Shaping a nanobody against an HNH nuclease domain

The surface this nanobody covers is a patch of strands and loops, part charged and part nonpolar, on an HNH nuclease domain-containing protein from the Terrabacteria group. All structures and effects on binding here are a model's predictions, not measurements.

Target sequence: MTRPKGIRNKKGESWLPYDEKYLISNFGRWYSLKHRKIIKQFKNNSGYYRANLSYQGKTINVFTHIKVVELFGDKNGNRIPAGAVSLREHGLSIDHVSRKKRDNAIFNLELVTHQENCARKFLMKTA

Starting nanobody: QVQLQESGGGLVQPGGSLRLSCAASGTDISISGTGWYRQAPGKERELVASIFGLDRINYAESVEGRFTISRDNVKNTLYLQMNSLKPEDTAMYYCRDYVDDSWGQGTQVTVSS

Here is the predicted structure of the unmutated complex.
Amino acid sequence: MTRPKGIRNKKGESWLPYDEKYLISNFGRWYSLKHRKIIKQFKNNSGYYRANLSYQGKTINVFTHIKVVELFGDKNGNRIPAGAVSLREHGLSIDHVSRKKRDNAIFNLELVTHQENCARKFLMKTA
Amino acid sequence: QVQLQESGGGLVQPGGSLRLSCAASGTDISISGTGWYRQAPGKERELVASIFGLDRINYAESVEGRFTISRDNVKNTLYLQMNSLKPEDTAMYYCRDYVDDSWGQGTQVTVSS
């Protein structure tokens, strides 16, 4: 089973394997299968949560909200296109609907075009 | 119920190629982690290649550069392209779904002159 042991799920929380070592939930939590515990996350300078994962003897750093949308989709079920290298190169971004950049539950994440994201920022300024 | 059906094994000469297929049902391999394992007689089952998410692919050191894992999300099928086959690649090959920890029945690959 790929579900975390000894960890209580939040209401509506489900888990998918990220790789052989880690699980990720639709609430943006990471679980180490080896250490059987939740992985501590870090903020970057812009306030987004990131996780450090072990990969082939190296530490890689990933944005949690991006990996949540990749594996679970956004709040509307939209997914990052297959083969995407960068959201920016595809004219896409991920919006935190509540503006809380640490809230990486899929209910708070929306895959949007860059143009749509800019329009939302404009409407916020004029309200 | 997750069901996994391997095919494409057979007898091949050293240096030859084979393509294995794993047809899946009861799971969506486009979002689940899947992989190929192999087991030679008297040995433990070992990871050959895995694919997670959009493009997180891992290979065993012994097959890197010779084998390629891929999937067809429309057919819900996992593939293993095996090139430059060697006698030490001889084994029963299994596909695995990591979400439900399910295995196929296996397909035999035999590399001999």

Residues are numbered sequentially along each chain, not by an antibody scheme. At the start, the binder's CDR2 lies across target residues P17 to E20 and reaches E70, CDR3 meets T2, P17 and E20, and CDR1 touches R79. Each variant is built on and compared with the template, the best design so far.

What's the verdict on F52L/Y98F? Unfavourable, with weaker predicted binding. In the template, F52 of CDR2 covers target P17 to E20, and Y98 of CDR3 rests against P17 and E20. The variant loses one ring and the other's hydroxyl, and the model cannot place it reliably. Either substitution could be responsible.

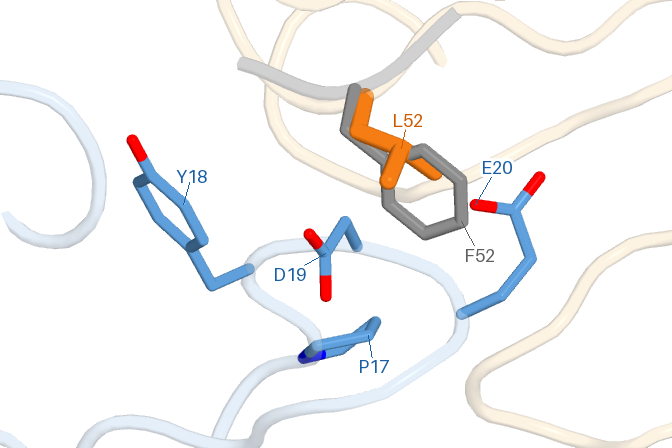
F52L overlaid on the template's pose near target P17 to E20, with the old side chain gray, the new one orange and target residues blue. Throughout, dashed lines are the polar contacts of just the one model drawn; the text follows the consensus of the predictions, so the two can differ.

Is binding preserved in the R56G variant? No, it is predicted to fall. R56 in CDR2 hydrogen-bonds to the backbone of target Y18 and forms a salt bridge with E70, though it sits near the like-charged K67. Glycine offers no side chain and may loosen the loop, which could explain why no dependable pose emerges.

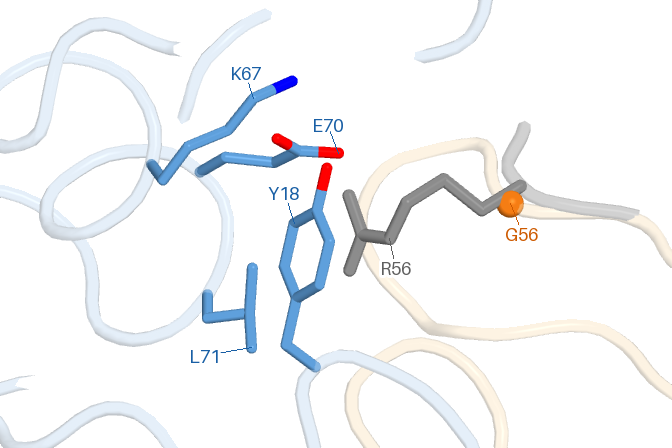
R56G overlaid on the template's pose near target Y18, K67 and E70.

Is the effect of F52L alone positive, negative or null? Positive for predicted affinity, and this becomes the template. Leucine keeps contact with target P17 and D19 while giving up Y18 and E20. The pose shifts: binder L47 and S50 settle against E20, R56 gains a hydrogen bond to the P17 backbone and leaves K67, and L54 leaves E70. The smaller side chain seems to allow a better seating, which points to Y98F as the earlier pair's liability.

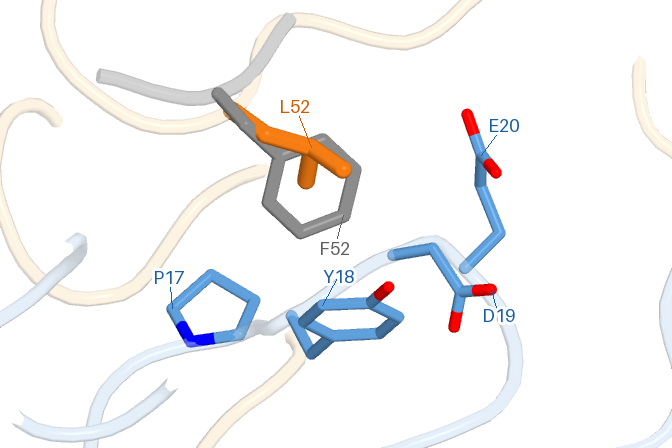
F52L near target P17 to E20, with the old binder overlaid on the new pose.

Should N58R/V99L be avoided? No, it boosts predicted binding, and both substitutions are carried forward. In CDR2, a hydrogen bond from N58 to target E20 becomes a salt bridge from R58. In CDR3, leucine keeps valine's contacts with T2 and W15 and reaches the nonpolar L23. Both changes make chemical sense, but their shares of the gain are unknown.

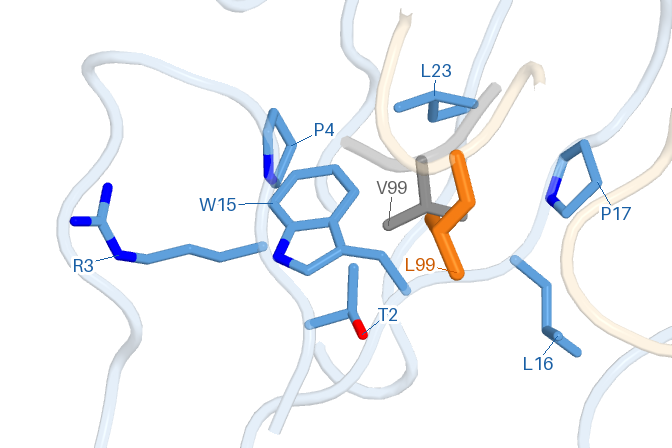
V99L among target residues including T2, W15, L16 and L23.

Would ordering Y98T give a better binder? No, the model expects a worse one. The binder's tyrosine spans target E20 and L33, whereas the short threonine touches P17 instead. Binder R96 gains a hydrogen bond to the E20 backbone, apparently too little to replace the ring.

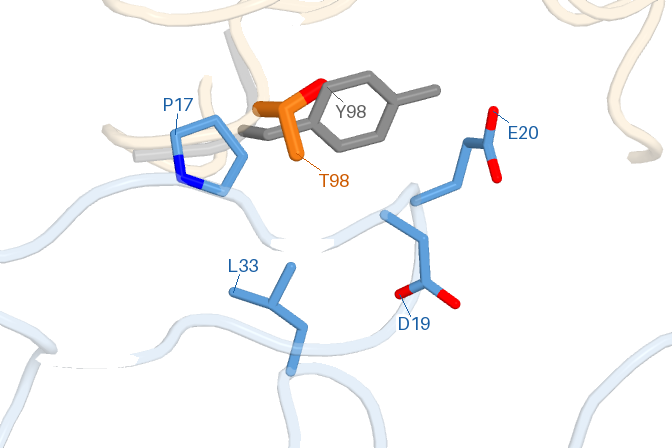
Y98T near target P17, E20 and L33.

What's the verdict on I31N? Neutral: predicted binding is about the same, and the template stays. This CDR1 position only grazes target L16 and P17 with either residue, so trading a nonpolar side chain for a polar one probably has little to disturb.

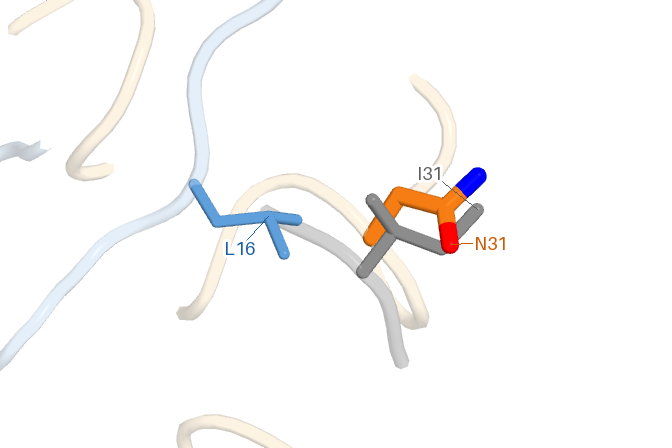
I31N near target L16.

Is binding preserved in the D100N variant? Yes, essentially preserved in the model, though the substitution is not kept. D100 in CDR3 hydrogen-bonds through its backbone to target K5, while asparagine just brushes T2 and K5. Neither that bond nor the negative charge appears to matter much.

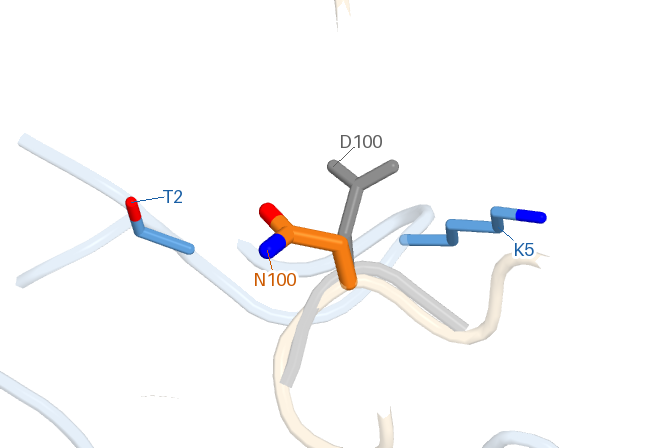
D100N near target T2 and K5.

Is the effect of L52F/R58Y positive, negative or null? Strongly negative for predicted affinity. The binder regains the bulky ring over target P17 and D19, and loses the charge that pairs with E20. No convincing pose is found. Leucine has already outperformed phenylalanine at 52, but the blame here cannot be divided.

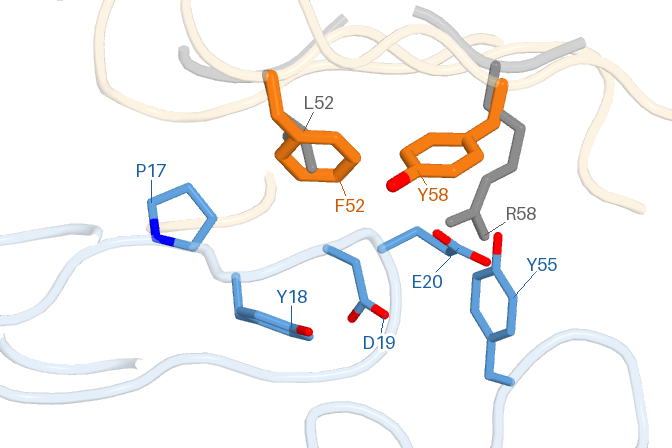
L52F/R58Y near target P17 to E20 and Y55.

Should Y98H be avoided? Yes, predicted binding drops sharply, and the binder's position becomes uncertain. Histidine is smaller and more polar than tyrosine and may be unable to cover both target E20 and L33. A ring alone does not seem sufficient.

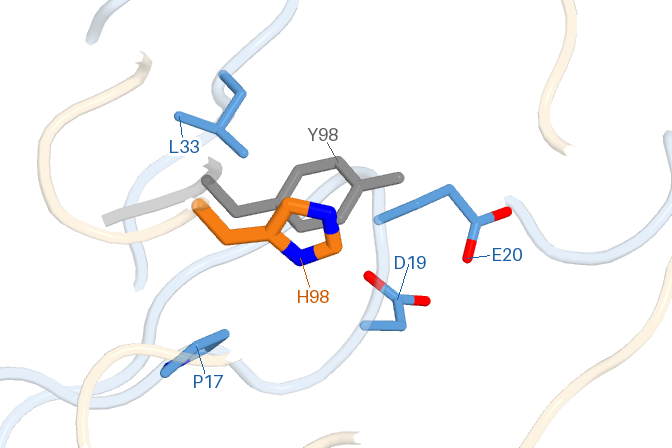
Y98H near target P17, E20 and L33.

Would ordering G33P/L99P give a better binder? No, a far worse one by prediction, with no settled pose. The binder's G33, in CDR1, lies just at the edge of target P17, and L99 nestles against T2, W15 and L23. Proline restricts the backbone and lacks leucine's reach, so either loop could suffer.

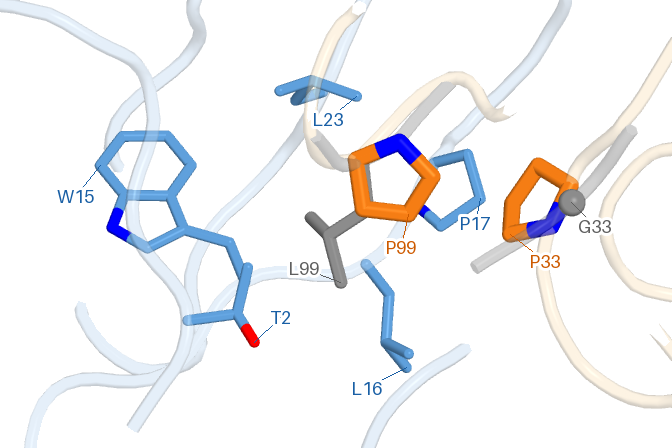
G33P/L99P overlaid on the template's pose near target W15, P17 and L23.

What's the verdict on R56Y/D101G? Very unfavourable, with much weaker predicted binding. The substitutions remove the arginine that bonds to the backbone of target Y18, and the CDR3 aspartate that touches L33 and pairs with R36. Losing polar anchors in both loops may be why the model cannot dock it with confidence.

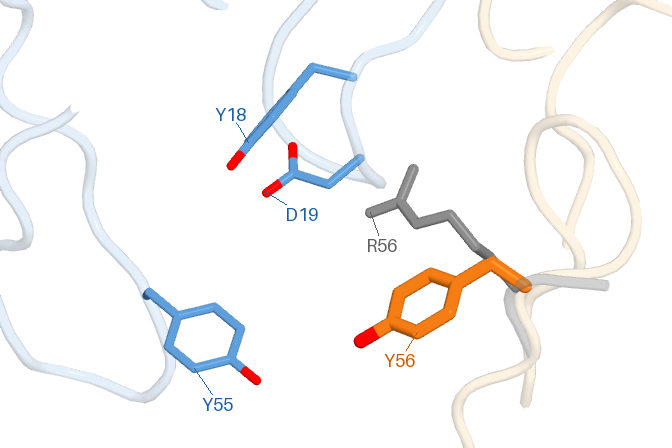
R56Y overlaid on the template's pose near target Y18, D19 and Y55.

Is binding preserved in the G33R variant? No, it is predicted to be greatly reduced, and no reliable pose remains. The binder glycine's faint contact with target P17 does not explain so large a loss. There may be no room for arginine, or the backbone may need glycine's flexibility.

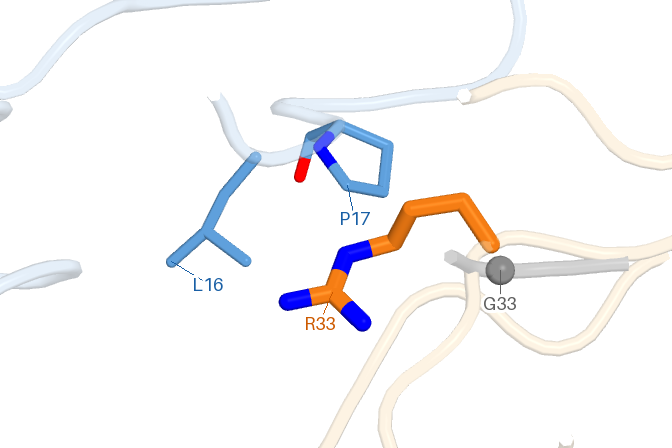
G33R overlaid on the template's pose near target L16 and P17.

Is the effect of R58L/Y98F positive, negative or null? Heavily negative in the model, which leaves the pose unresolved. Binder position 58 loses its salt bridge to target E20, and 98 loses its hydroxyl near that same glutamate. The acid may be left in too nonpolar a setting, though neither substitution is isolated here.

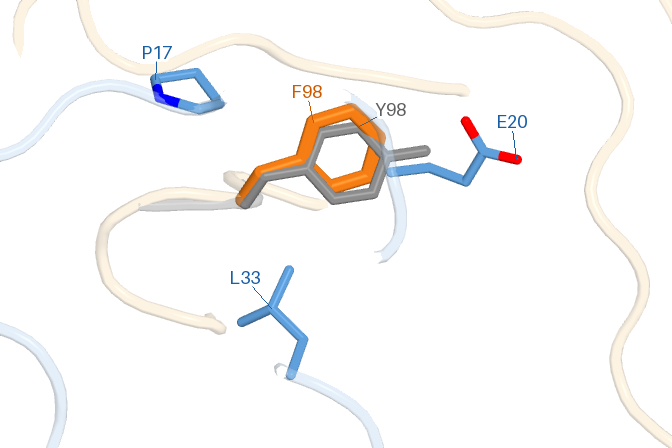
Y98F near target P17, E20 and L33.

Should D101A be avoided? Yes, predicted binding falls steeply and no trustworthy pose is found. Alanine cannot form the binder aspartate's salt bridge with target R36 and offers less to L33. Since this substitution comes alone, it marks D101 as a likely anchor.

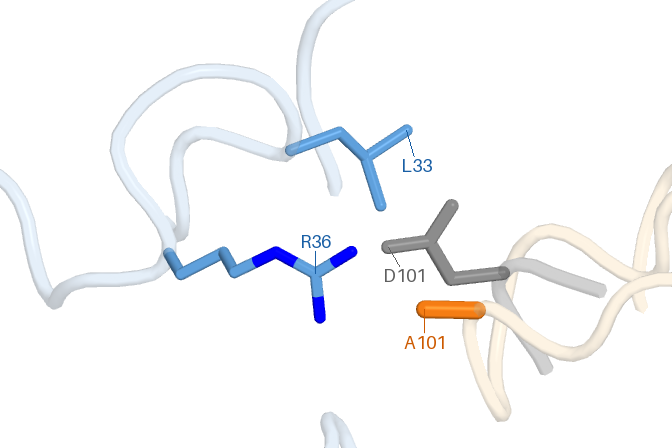
D101A near target L33 and R36.

Would ordering L54E give a better binder? Yes, the model expects so, and it becomes the template. L54 in CDR2 has no lasting contact with the target, whereas glutamate forms a salt bridge with R79. An idle nonpolar side chain gives way to a complementary charge, the likely source of the gain.

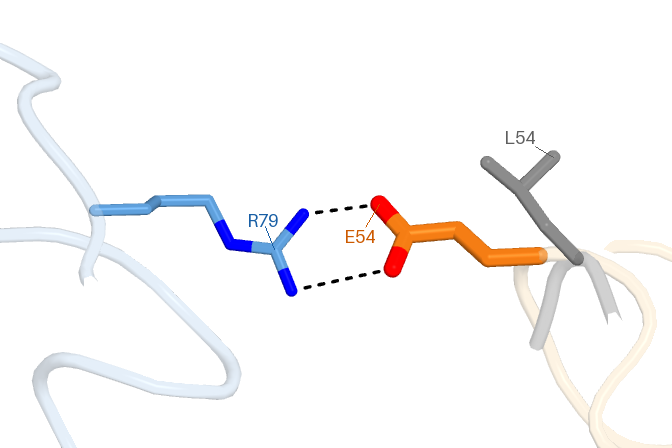
L54E near target R79.

What's the verdict on Y98F/D100Y? Unfavourable, with weaker predicted binding. F98 still lies against target E20 and L33, and position 100 stays peripheral near K5. Elsewhere, binder S50 loses its hold on E20, and L99 slips off L16. Every variant containing Y98F has fared worse, hinting that the hydroxyl matters, although D100Y may contribute.

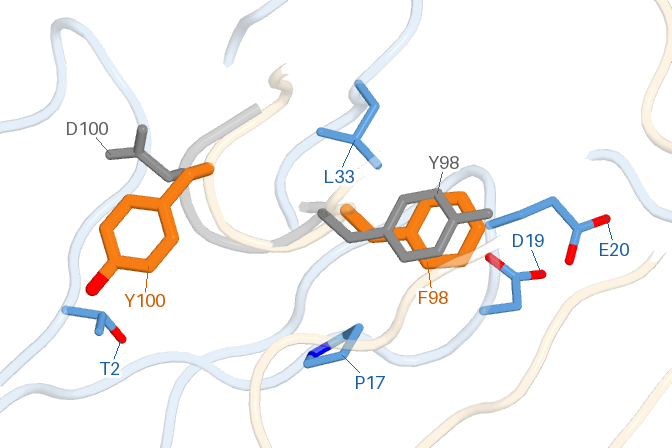
Y98F/D100Y near target T2, E20 and L33.

Is binding preserved in the S50K/E54D variant? No, predicted binding is far weaker, without a credible pose. The small S50 in CDR2 hydrogen-bonds to target E20 at close range, where lysine may not fit despite its attractive charge. Aspartate at 54 may also fall short of R79. The two effects cannot be separated.

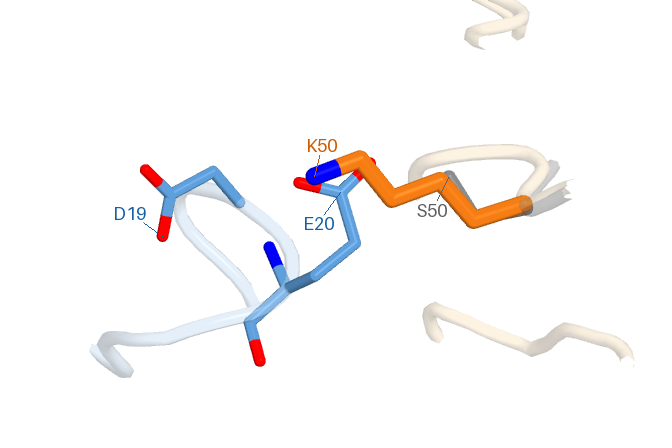
S50K overlaid on the template's pose near target D19 and E20.

The best design overall carries F52L/L54E/N58R/V99L. It is predicted to bind far better than the start, with moderate confidence in the modelled interface.

Final nanobody: QVQLQESGGGLVQPGGSLRLSCAASGTDISISGTGWYRQAPGKERELVASILGEDRIRYAESVEGRFTISRDNVKNTLYLQMNSLKPEDTAMYYCRDYLDDSWGQGTQVTVSS

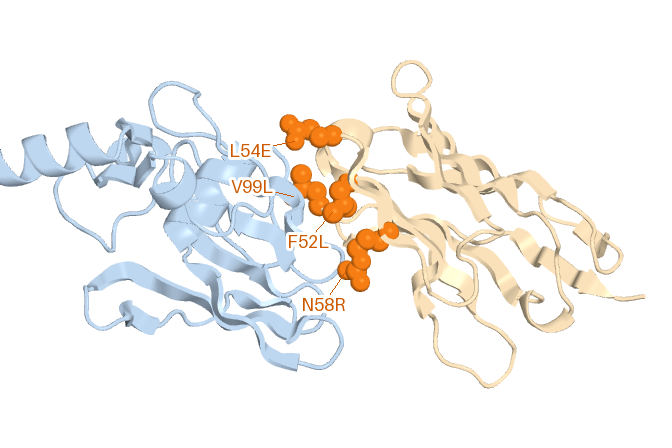
The final complex, with the target pale blue, the binder pale orange and side chains that differ from the start as orange spheres.

The predictions favor a binder that surrounds target E20, with a small hydrogen-bonding serine at 50, arginine at 58, tyrosine at 98 and the framework's L47 alongside. They favor acids facing the target's arginines: D101 for R36 and E54 for R79. Leucine suits binder position 52, over P17 and D19, and also 99, against T2, W15, L16 and L23. Arginine at 56 supplies hydrogen bonds to the backbone of target P17 and Y18.

Binder positions 31 and 100 each tolerate asparagine. The predictions argue against replacing Y98 or G33, stripping the side chains from R56 or D101, and returning phenylalanine to 52. On the weaker evidence of paired substitutions, they also discourage bulk at 50, losing the charge at 58, shortening the acid at 54 and placing proline at 99.